Side-chain edits in a minibinder against Mycobacterium ulcerans GTP cyclohydrolase 1

The starting design was a 66-residue minibinder that lay with its first strand along a strand of the target, GTP cyclohydrolase 1 from Mycobacterium ulcerans. All structures and binding changes described here were predicted by computer, and none was measured experimentally.

Target sequence: MLWGYHEVPEDQLATDFPAPDDPGMIVMHGISFSSTCPHHLLPFTGTATIAYRPHPGQRIVGLSKLARLVDGYAARLQVQERIGQQAVDGIMRRLNPSGAMCIITARHDCMRLRGVRDPAAEATTEARKGIWSDHEMALIHRLHGGAR

Starting design: GPTPVHRPLNPAEAAALARRILRYVRRRQSGDEYEDTYEVLDAQGRRRYLVIDSEGDAFVAEIIRN

A model of the two together, with the target as the first chain:
């Protein structure tokens, strides 16, 4: 449950591979995670999308490591916004790419701040560093929402 | 440039795609860790890329060009 305190999640980013011919940005969507809200110690669950833009010639991180980055930060007492910010900050520190982004959508039965009583209510948050074009943002958000 | 896009697969999804492998595409290696890429057919008959890594995790991959 709280195993993320027993590791440094950004250490996952040490495993890299040769990049294909100079990708623009790299996106992984559909990353499922579970976390624990500190207010009532209730779980919340969601999905994350990570994007980053390596510099030309930069090696790229292993696919499982992006998912494990999110899982590691999520496996703590957390708020949704912090998971995203920690993931982006870890990517920026370890890969020094030209940009990084994490979009999270999650259900929060334990969060009173939602106000509206909708059992299916979800909150979406975005953390990012670097400059992102409107086209990049549109694609990343479309992929996060489940569209191609 | 091109955008590589990936999505993690649960075991049932991975098994379904692995039944319809068309060809082995490549291995990328980093020390003892590797990622194998296969071209597969999904349930709708569309060509997709399946990536299976040395830890047994699976991903569907595609390249989107803008």
């Amino acid at each position: 449950m709280l195993w993320g305190y027993h590791e440094v999640p950004e250490d996952q980013l040490a495993t890299d591979f040769p990049a294909p011919d100079d990708p623009g940005m790299i996106v992984m969507h559909g990353i499922s995670f579970s976390s624990t809200c500190p207010h009532h110690l209730l779980p919340f669950t969601g999905t994350a999308t990570i994007a980053y833009r390596p510099h030309p010639g930069q090696r790229i991180v292993g696919l499982s490591k992006l998912a494990r980055l999110v899982d590691g930060y999520a496996a703590r007492l957390q708020v949704q916004e912090r998971i995203g910010q920690q993931a982006v900050d870890g990517i920026m520190r370890r890969l020094n790419p030209s940009g990084a982004m994490c979009i999270i959508t999650a259900r929060h039965d334990c969060m009173r701040l939602r106000g509206v009583r909708d059992p299916a209510a979800e909150a979406t948050t975005e953390a990012r560093k670097g400059i992102w074009s409107d086209h990049e943002m549109a694609l990343i958000h479309r992929l996060h929402g489940g569209a191609r | 440039g091109p955008t590589p896009v990936h999505r993690p697969l649960n075991p049932a999804e991975a098994a379904a795609l692995a039944r319809r492998i068309l060809r082995y595409v490549r291995r990328r290696q980093s020390g003892d860790e590797y990622e194998d890429t296969y071209e597969v057919l999904d349930a709708q008959g569309r060509r997709r890329y399946l990536v299976i890594d040395s830890e047994g995790d699976a991903f569907v991959a595609e390249i989107i060009r803008n």

Binder P4 and H6 formed backbone hydrogen bonds with the target strand at V27 and H29. Binder R28 and S30 rested against F17 in a target loop, while E35, V51 and F59 gathered around L63 in a target helix. The binder's acidic E33, D53, E55 and D57 faced target S64, K65 and R68. Each design below was made from, and compared with, the best so far, called the working design. Edits always refer to binder residues.

1. D53E+F59L+I64V ranked far worse and was discarded. In strand 4, D53 had hydrogen-bonded to target S64; in strand 5, F59 had covered target M28, L63 and S64, and I64 had touched target L139. The edits lengthened the acid and shrank the hydrophobic side chains. No reliable complex was predicted, and this design could not separate their effects.

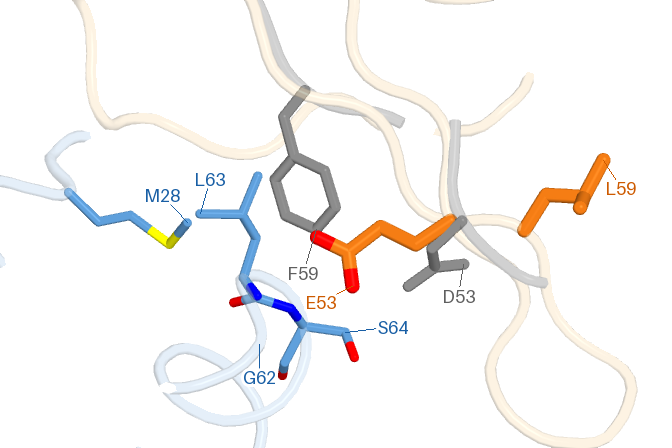
F59L and D53E laid onto the earlier pose near target M28, L63 and S64, with old side chains gray, new ones orange and target residues blue. These views use one predicted model apiece and draw its polar contacts as dashes; only those that persist from model to model count as bonds in the text.

2. D53E alone sharply decreased predicted affinity, again leaving no dependable pose. Glutamate keeps the charge but reaches one carbon farther, so the space beside target S64 probably suited the shorter aspartate. This edit was enough to account for design 1, leaving the effects of F59L and I64V unknown.

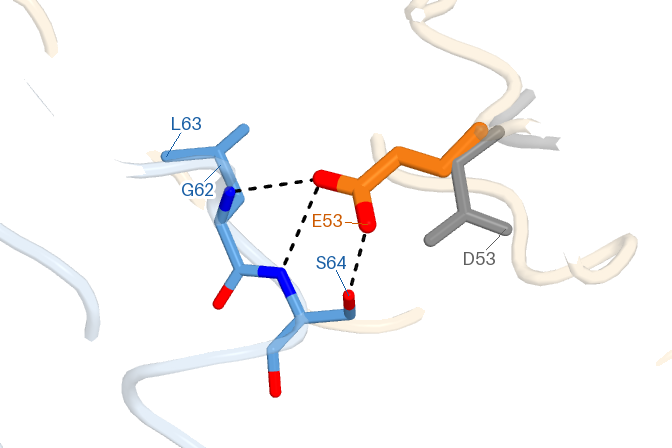
D53E beside target G62, L63 and S64.

3. With P4H, in strand 1, predicted affinity increased greatly. Proline had touched target P23 and I26 and paired with the backbone of target V27. Histidine kept these contacts, reached target P20, hydrogen-bonded to the backbone of target D22 and P23, and extended the strand pairing to target M25. Unlike proline, histidine has a backbone NH and a polar ring, which plausibly secured this end of the strand despite some lost contacts elsewhere. This became the working design.

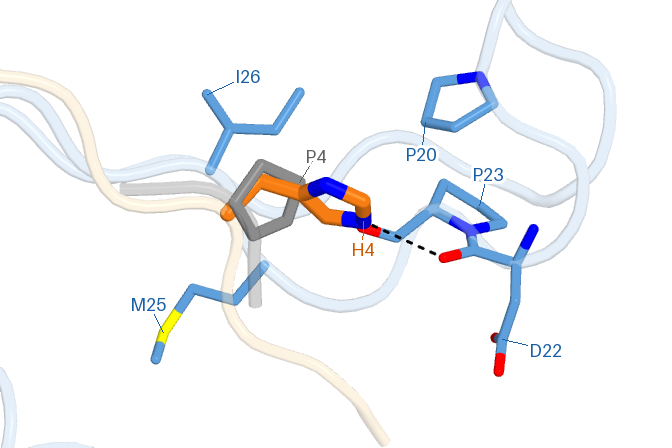
P4H with target P20, D22, P23, M25 and I26.

4. H6F, farther along strand 1, ranked better and was carried forward. Phenylalanine retained the backbone bonds to target V27 and H29 and the contacts with target M28 and L63, and it also reached target I26. A nonpolar ring probably matched this hydrophobic patch better than histidine did.

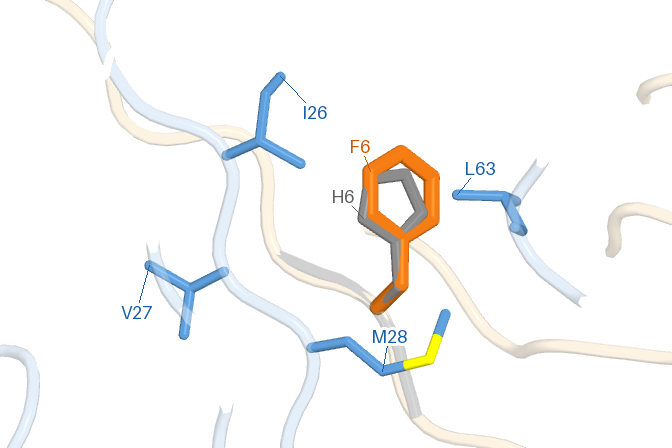
H6F among target I26, V27, M28 and L63.

5. S30N left predicted affinity about the same and was not adopted. Like serine, asparagine at this strand 2 position bonded to the backbone of target D16 and lay against target F17. Its additional hydrogen bond to the D16 side chain brought no evident benefit.

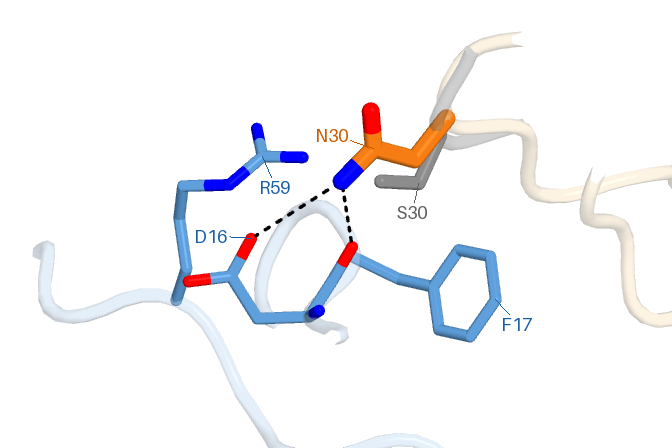
S30N near target D16, F17 and R59.

6. S30P ranked far worse than the working design. Serine's contacts with target D16 and F17 disappeared, and proline made no lasting ones in their place. Proline cannot donate a hydrogen bond and restricts the backbone, either of which could have disengaged this segment from the target loop.

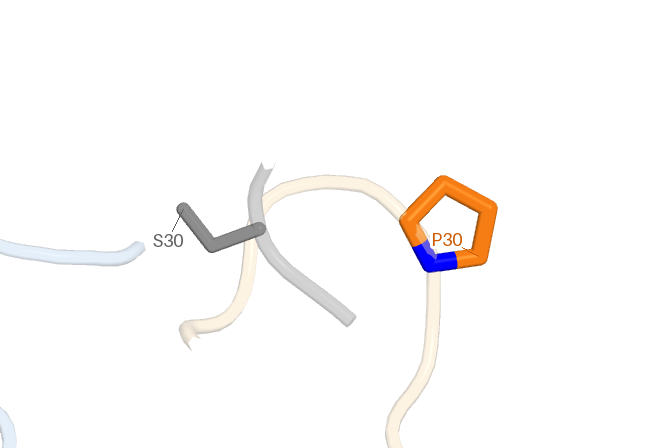
S30P, with the old binder laid onto the new pose and no target residue near enough to draw.

7. R28L+S30N+E62I increased predicted affinity and became the working design. In strand 2, R28 had touched target F17 and I60, whereas leucine lay against target F17 and P20; binder R26 now met that proline too. N30 preserved serine's contacts, and position 62, in strand 5, had no persistent target contact before or after. Binder H4 lost its hold on target D22 and I26. Leucine's fit against nonpolar rings could explain the gain, since S30N alone had been neutral, but neither R28L nor E62I was tested separately.

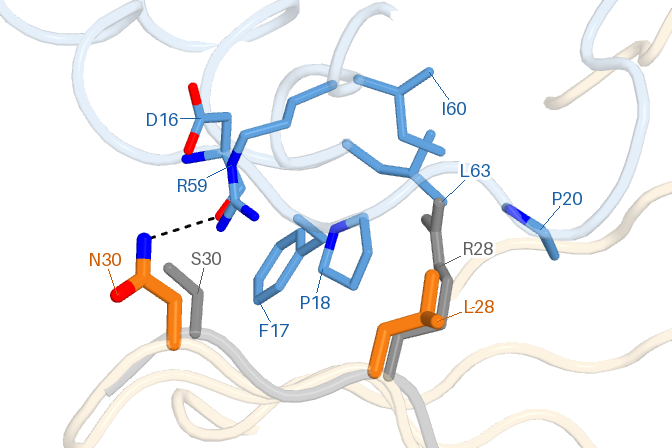
R28L and S30N near target D16, F17, P18, P20 and I60.

8. After E55I, predicted affinity decreased steeply and no credible pose remained. The glutamate, in a binder loop, had formed salt bridges with target K65 and R68. Isoleucine removed the charge and introduced a branched hydrophobic group at a polar site, and this design alone could not show which change mattered.

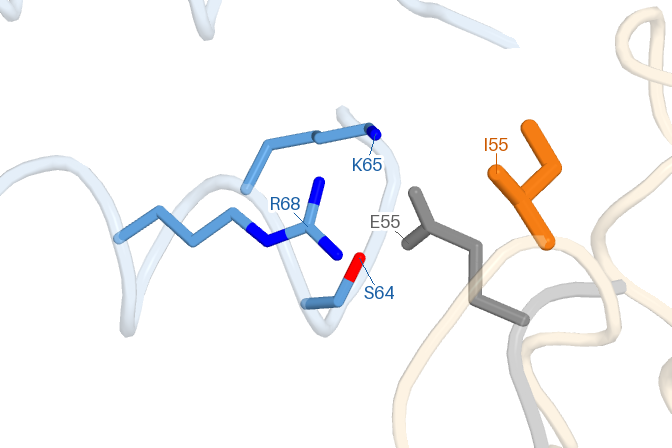
E55I laid onto the earlier pose beside target S64, K65 and R68.

9. F6E+R26S+N30G ranked far worse, and the complex could not be placed with confidence. F6 had occupied the patch formed by target I26, M28 and L63, R26 had touched target P20, and N30 had engaged target D16 and F17. Burying a charge at position 6 was a likely penalty, but the trimmed strand 2 side chains may also have contributed.

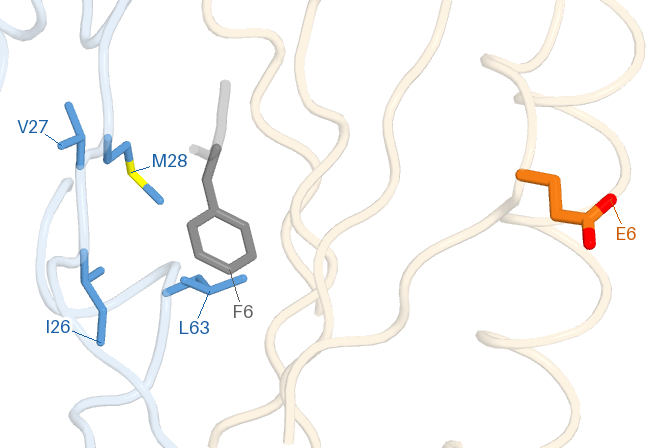
F6E laid onto the earlier pose among target I26, V27, M28 and L63.

10. R7W caused a large decrease in predicted affinity. Arginine had rested against target H29 from within the paired strand, and the variant yielded no reliable pose. The broad, rigid tryptophan ring may not have fitted where a flexible, charged chain had, although no new contacts were available to confirm this.

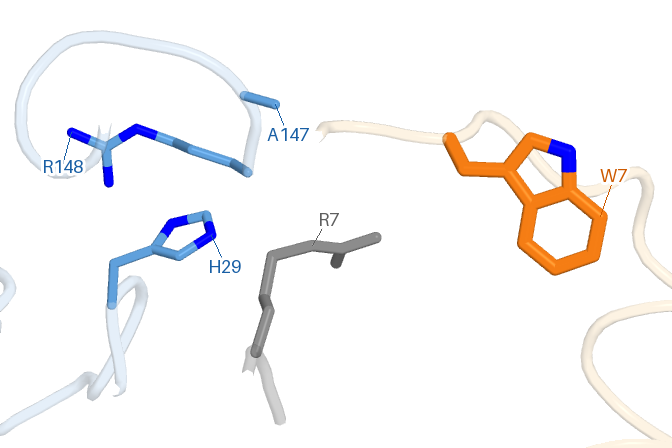
R7W laid onto the earlier pose near target H29, A147 and R148.

11. D57E ranked level with the working design, which was retained. Aspartate in strand 5 had formed a salt bridge with target R68, whereas the longer glutamate only grazed target S64. The bridge therefore appeared dispensable.

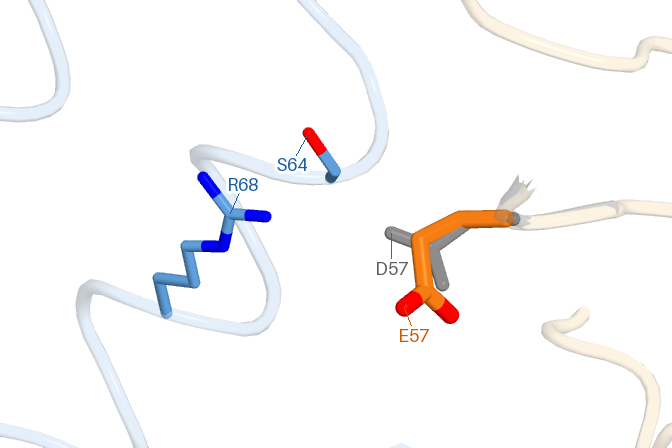
D57E near target S64 and R68.

12. D57Q likewise made no appreciable difference to the ranking and was set aside. The neutral glutamine gave up the bridge to target R68 and brushed target S64. Position 57 apparently needed no negative charge, at least while binder E55 was present.

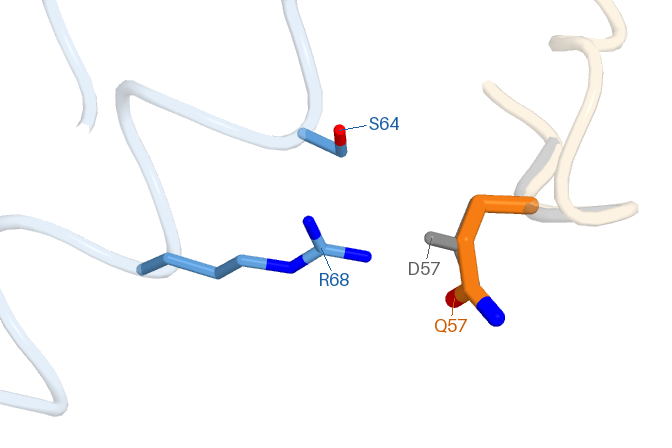
D57Q near target S64 and R68.

13. For Y34W, in strand 3, predicted affinity was essentially unchanged, and tyrosine was kept. Either ring made only glancing contact with target F17, so the larger one seemingly found no further surface to cover.

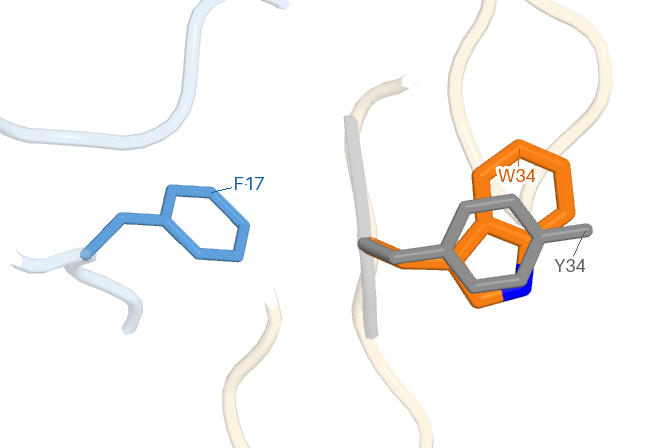
Y34W beside target F17.

14. V5H, in strand 1, ranked much worse. Histidine maintained valine's contact with target L143 and added one with target V27, but binder R26 and L28 lost touch with target P20. A larger, polar ring between hydrophobic residues may have shifted the binder, so the extra contact was no sign of a better fit.

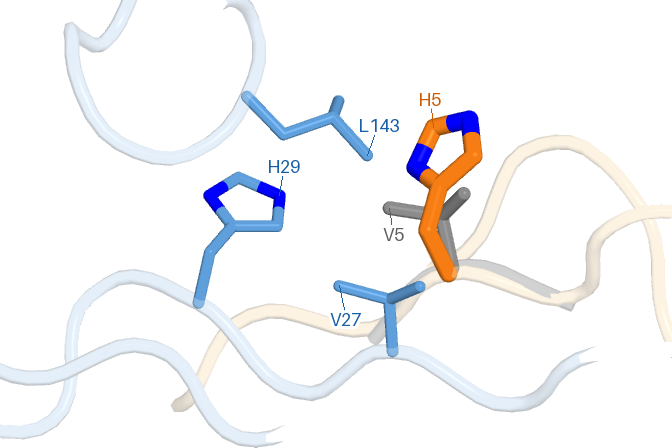
V5H with target V27, H29 and L143.

15. E55A left the ranking about where it was and was not carried forward. Alanine gave up the salt bridges to target K65 and R68, remaining only marginally in contact with R68. Lost charge was thus an unlikely explanation for design 8; isoleucine's bulk or branching in this loop was the more probable cause.

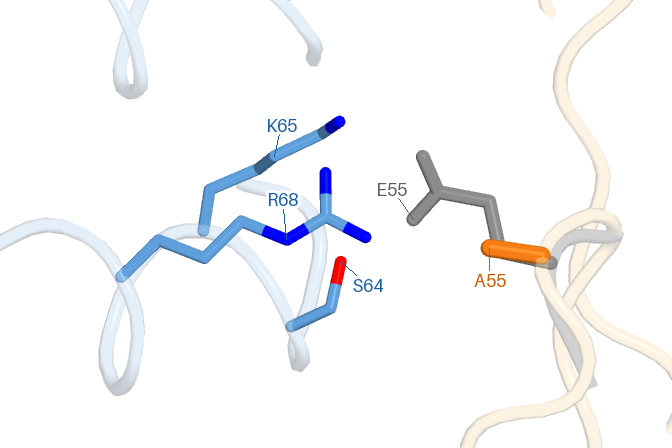
E55A near target S64, K65 and R68.

16. Predicted affinity held steady with F59Y, and phenylalanine stayed. Tyrosine still covered target M28 and L63 and gained a hydrogen bond to the backbone of target S64, while binder D53 lost its bond to that serine. The polar contacts may have offset each other, with the ring serving as before.

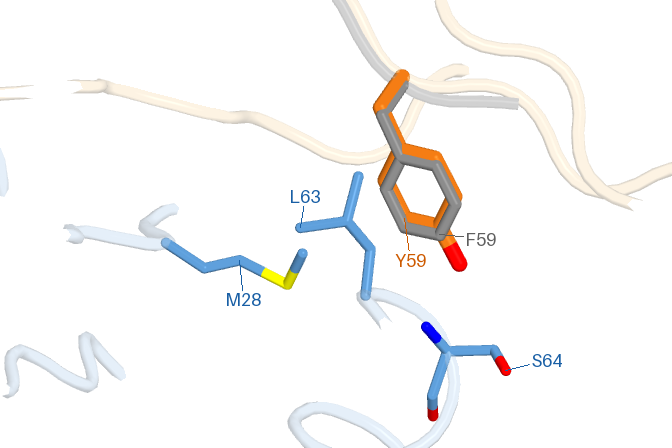
F59Y against target M28, L63 and S64.

17. R26K, in strand 2, decreased predicted affinity substantially. Arginine had lain against target P20, but lysine made no sustained contact. Binder L28 also left target P20, H4 left target P23, and E33 left target F17. Because the charge was conserved, arginine's reach and flat guanidinium group were probably what helped hold the target loop.

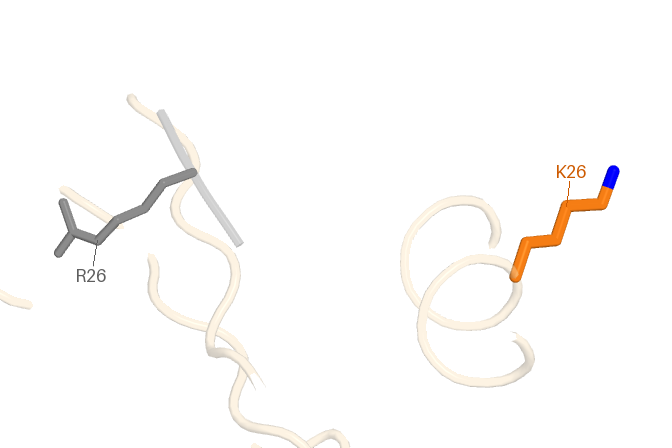
R26K, with the old binder laid onto the new pose and no target residue within drawing range.

18. F6Y ranked on a par with the working design and did not replace it. Tyrosine reproduced the contacts with target I26, M28 and L63 and the backbone bonds to target V27 and H29. The patch evidently accommodated either ring, with no apparent gain from the hydroxyl.

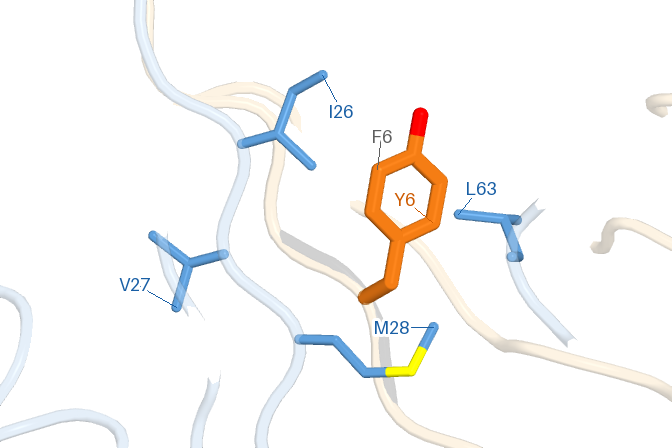
F6Y among target I26, V27, M28 and L63.

The best design overall was design 7, which carried P4H+H6F+R28L+S30N+E62I. It ranked far better than the starting design, and its interface was predicted with confidence.

Final design: GPTHVFRPLNPAEAAALARRILRYVRRLQNGDEYEDTYEVLDAQGRRRYLVIDSEGDAFVAIIIRN

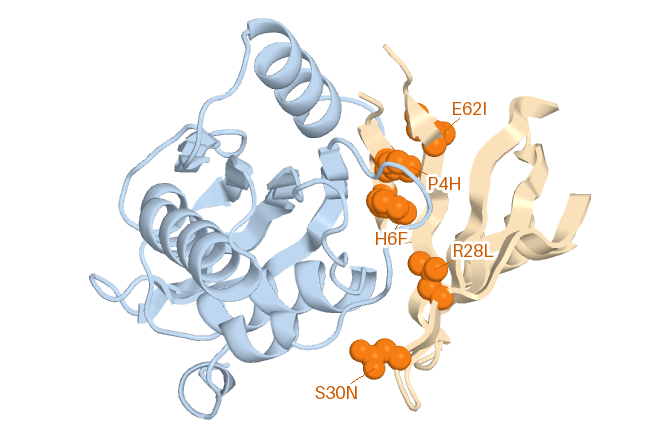
The whole final complex, with the target pale blue, the binder pale orange and side chains that differ from the start as orange spheres.

Taken together, the predictions favored a binder strand paired with target M25, V27 and H29. Along it, they preferred histidine to proline at position 4, valine to histidine at 5, phenylalanine or tyrosine at 6, and arginine to tryptophan at 7. Phenylalanine or tyrosine at binder position 59 shared the hydrophobic patch around target M28 and L63. Against the target loop bearing D16, F17 and P20, they favored arginine at binder position 26 and serine or asparagine at 30; leucine at 28 was supported only as part of a combined edit.

Near target S64, K65 and R68, shape appeared to matter more than charge: the short aspartate at binder position 53 was preferred, whereas the salt bridges from 55 or 57 could be given up one position at a time. The predictions also argued against proline at 30, isoleucine at 55 and, less directly, an acid at 6, as well as the seemingly conservative D53E and R26K.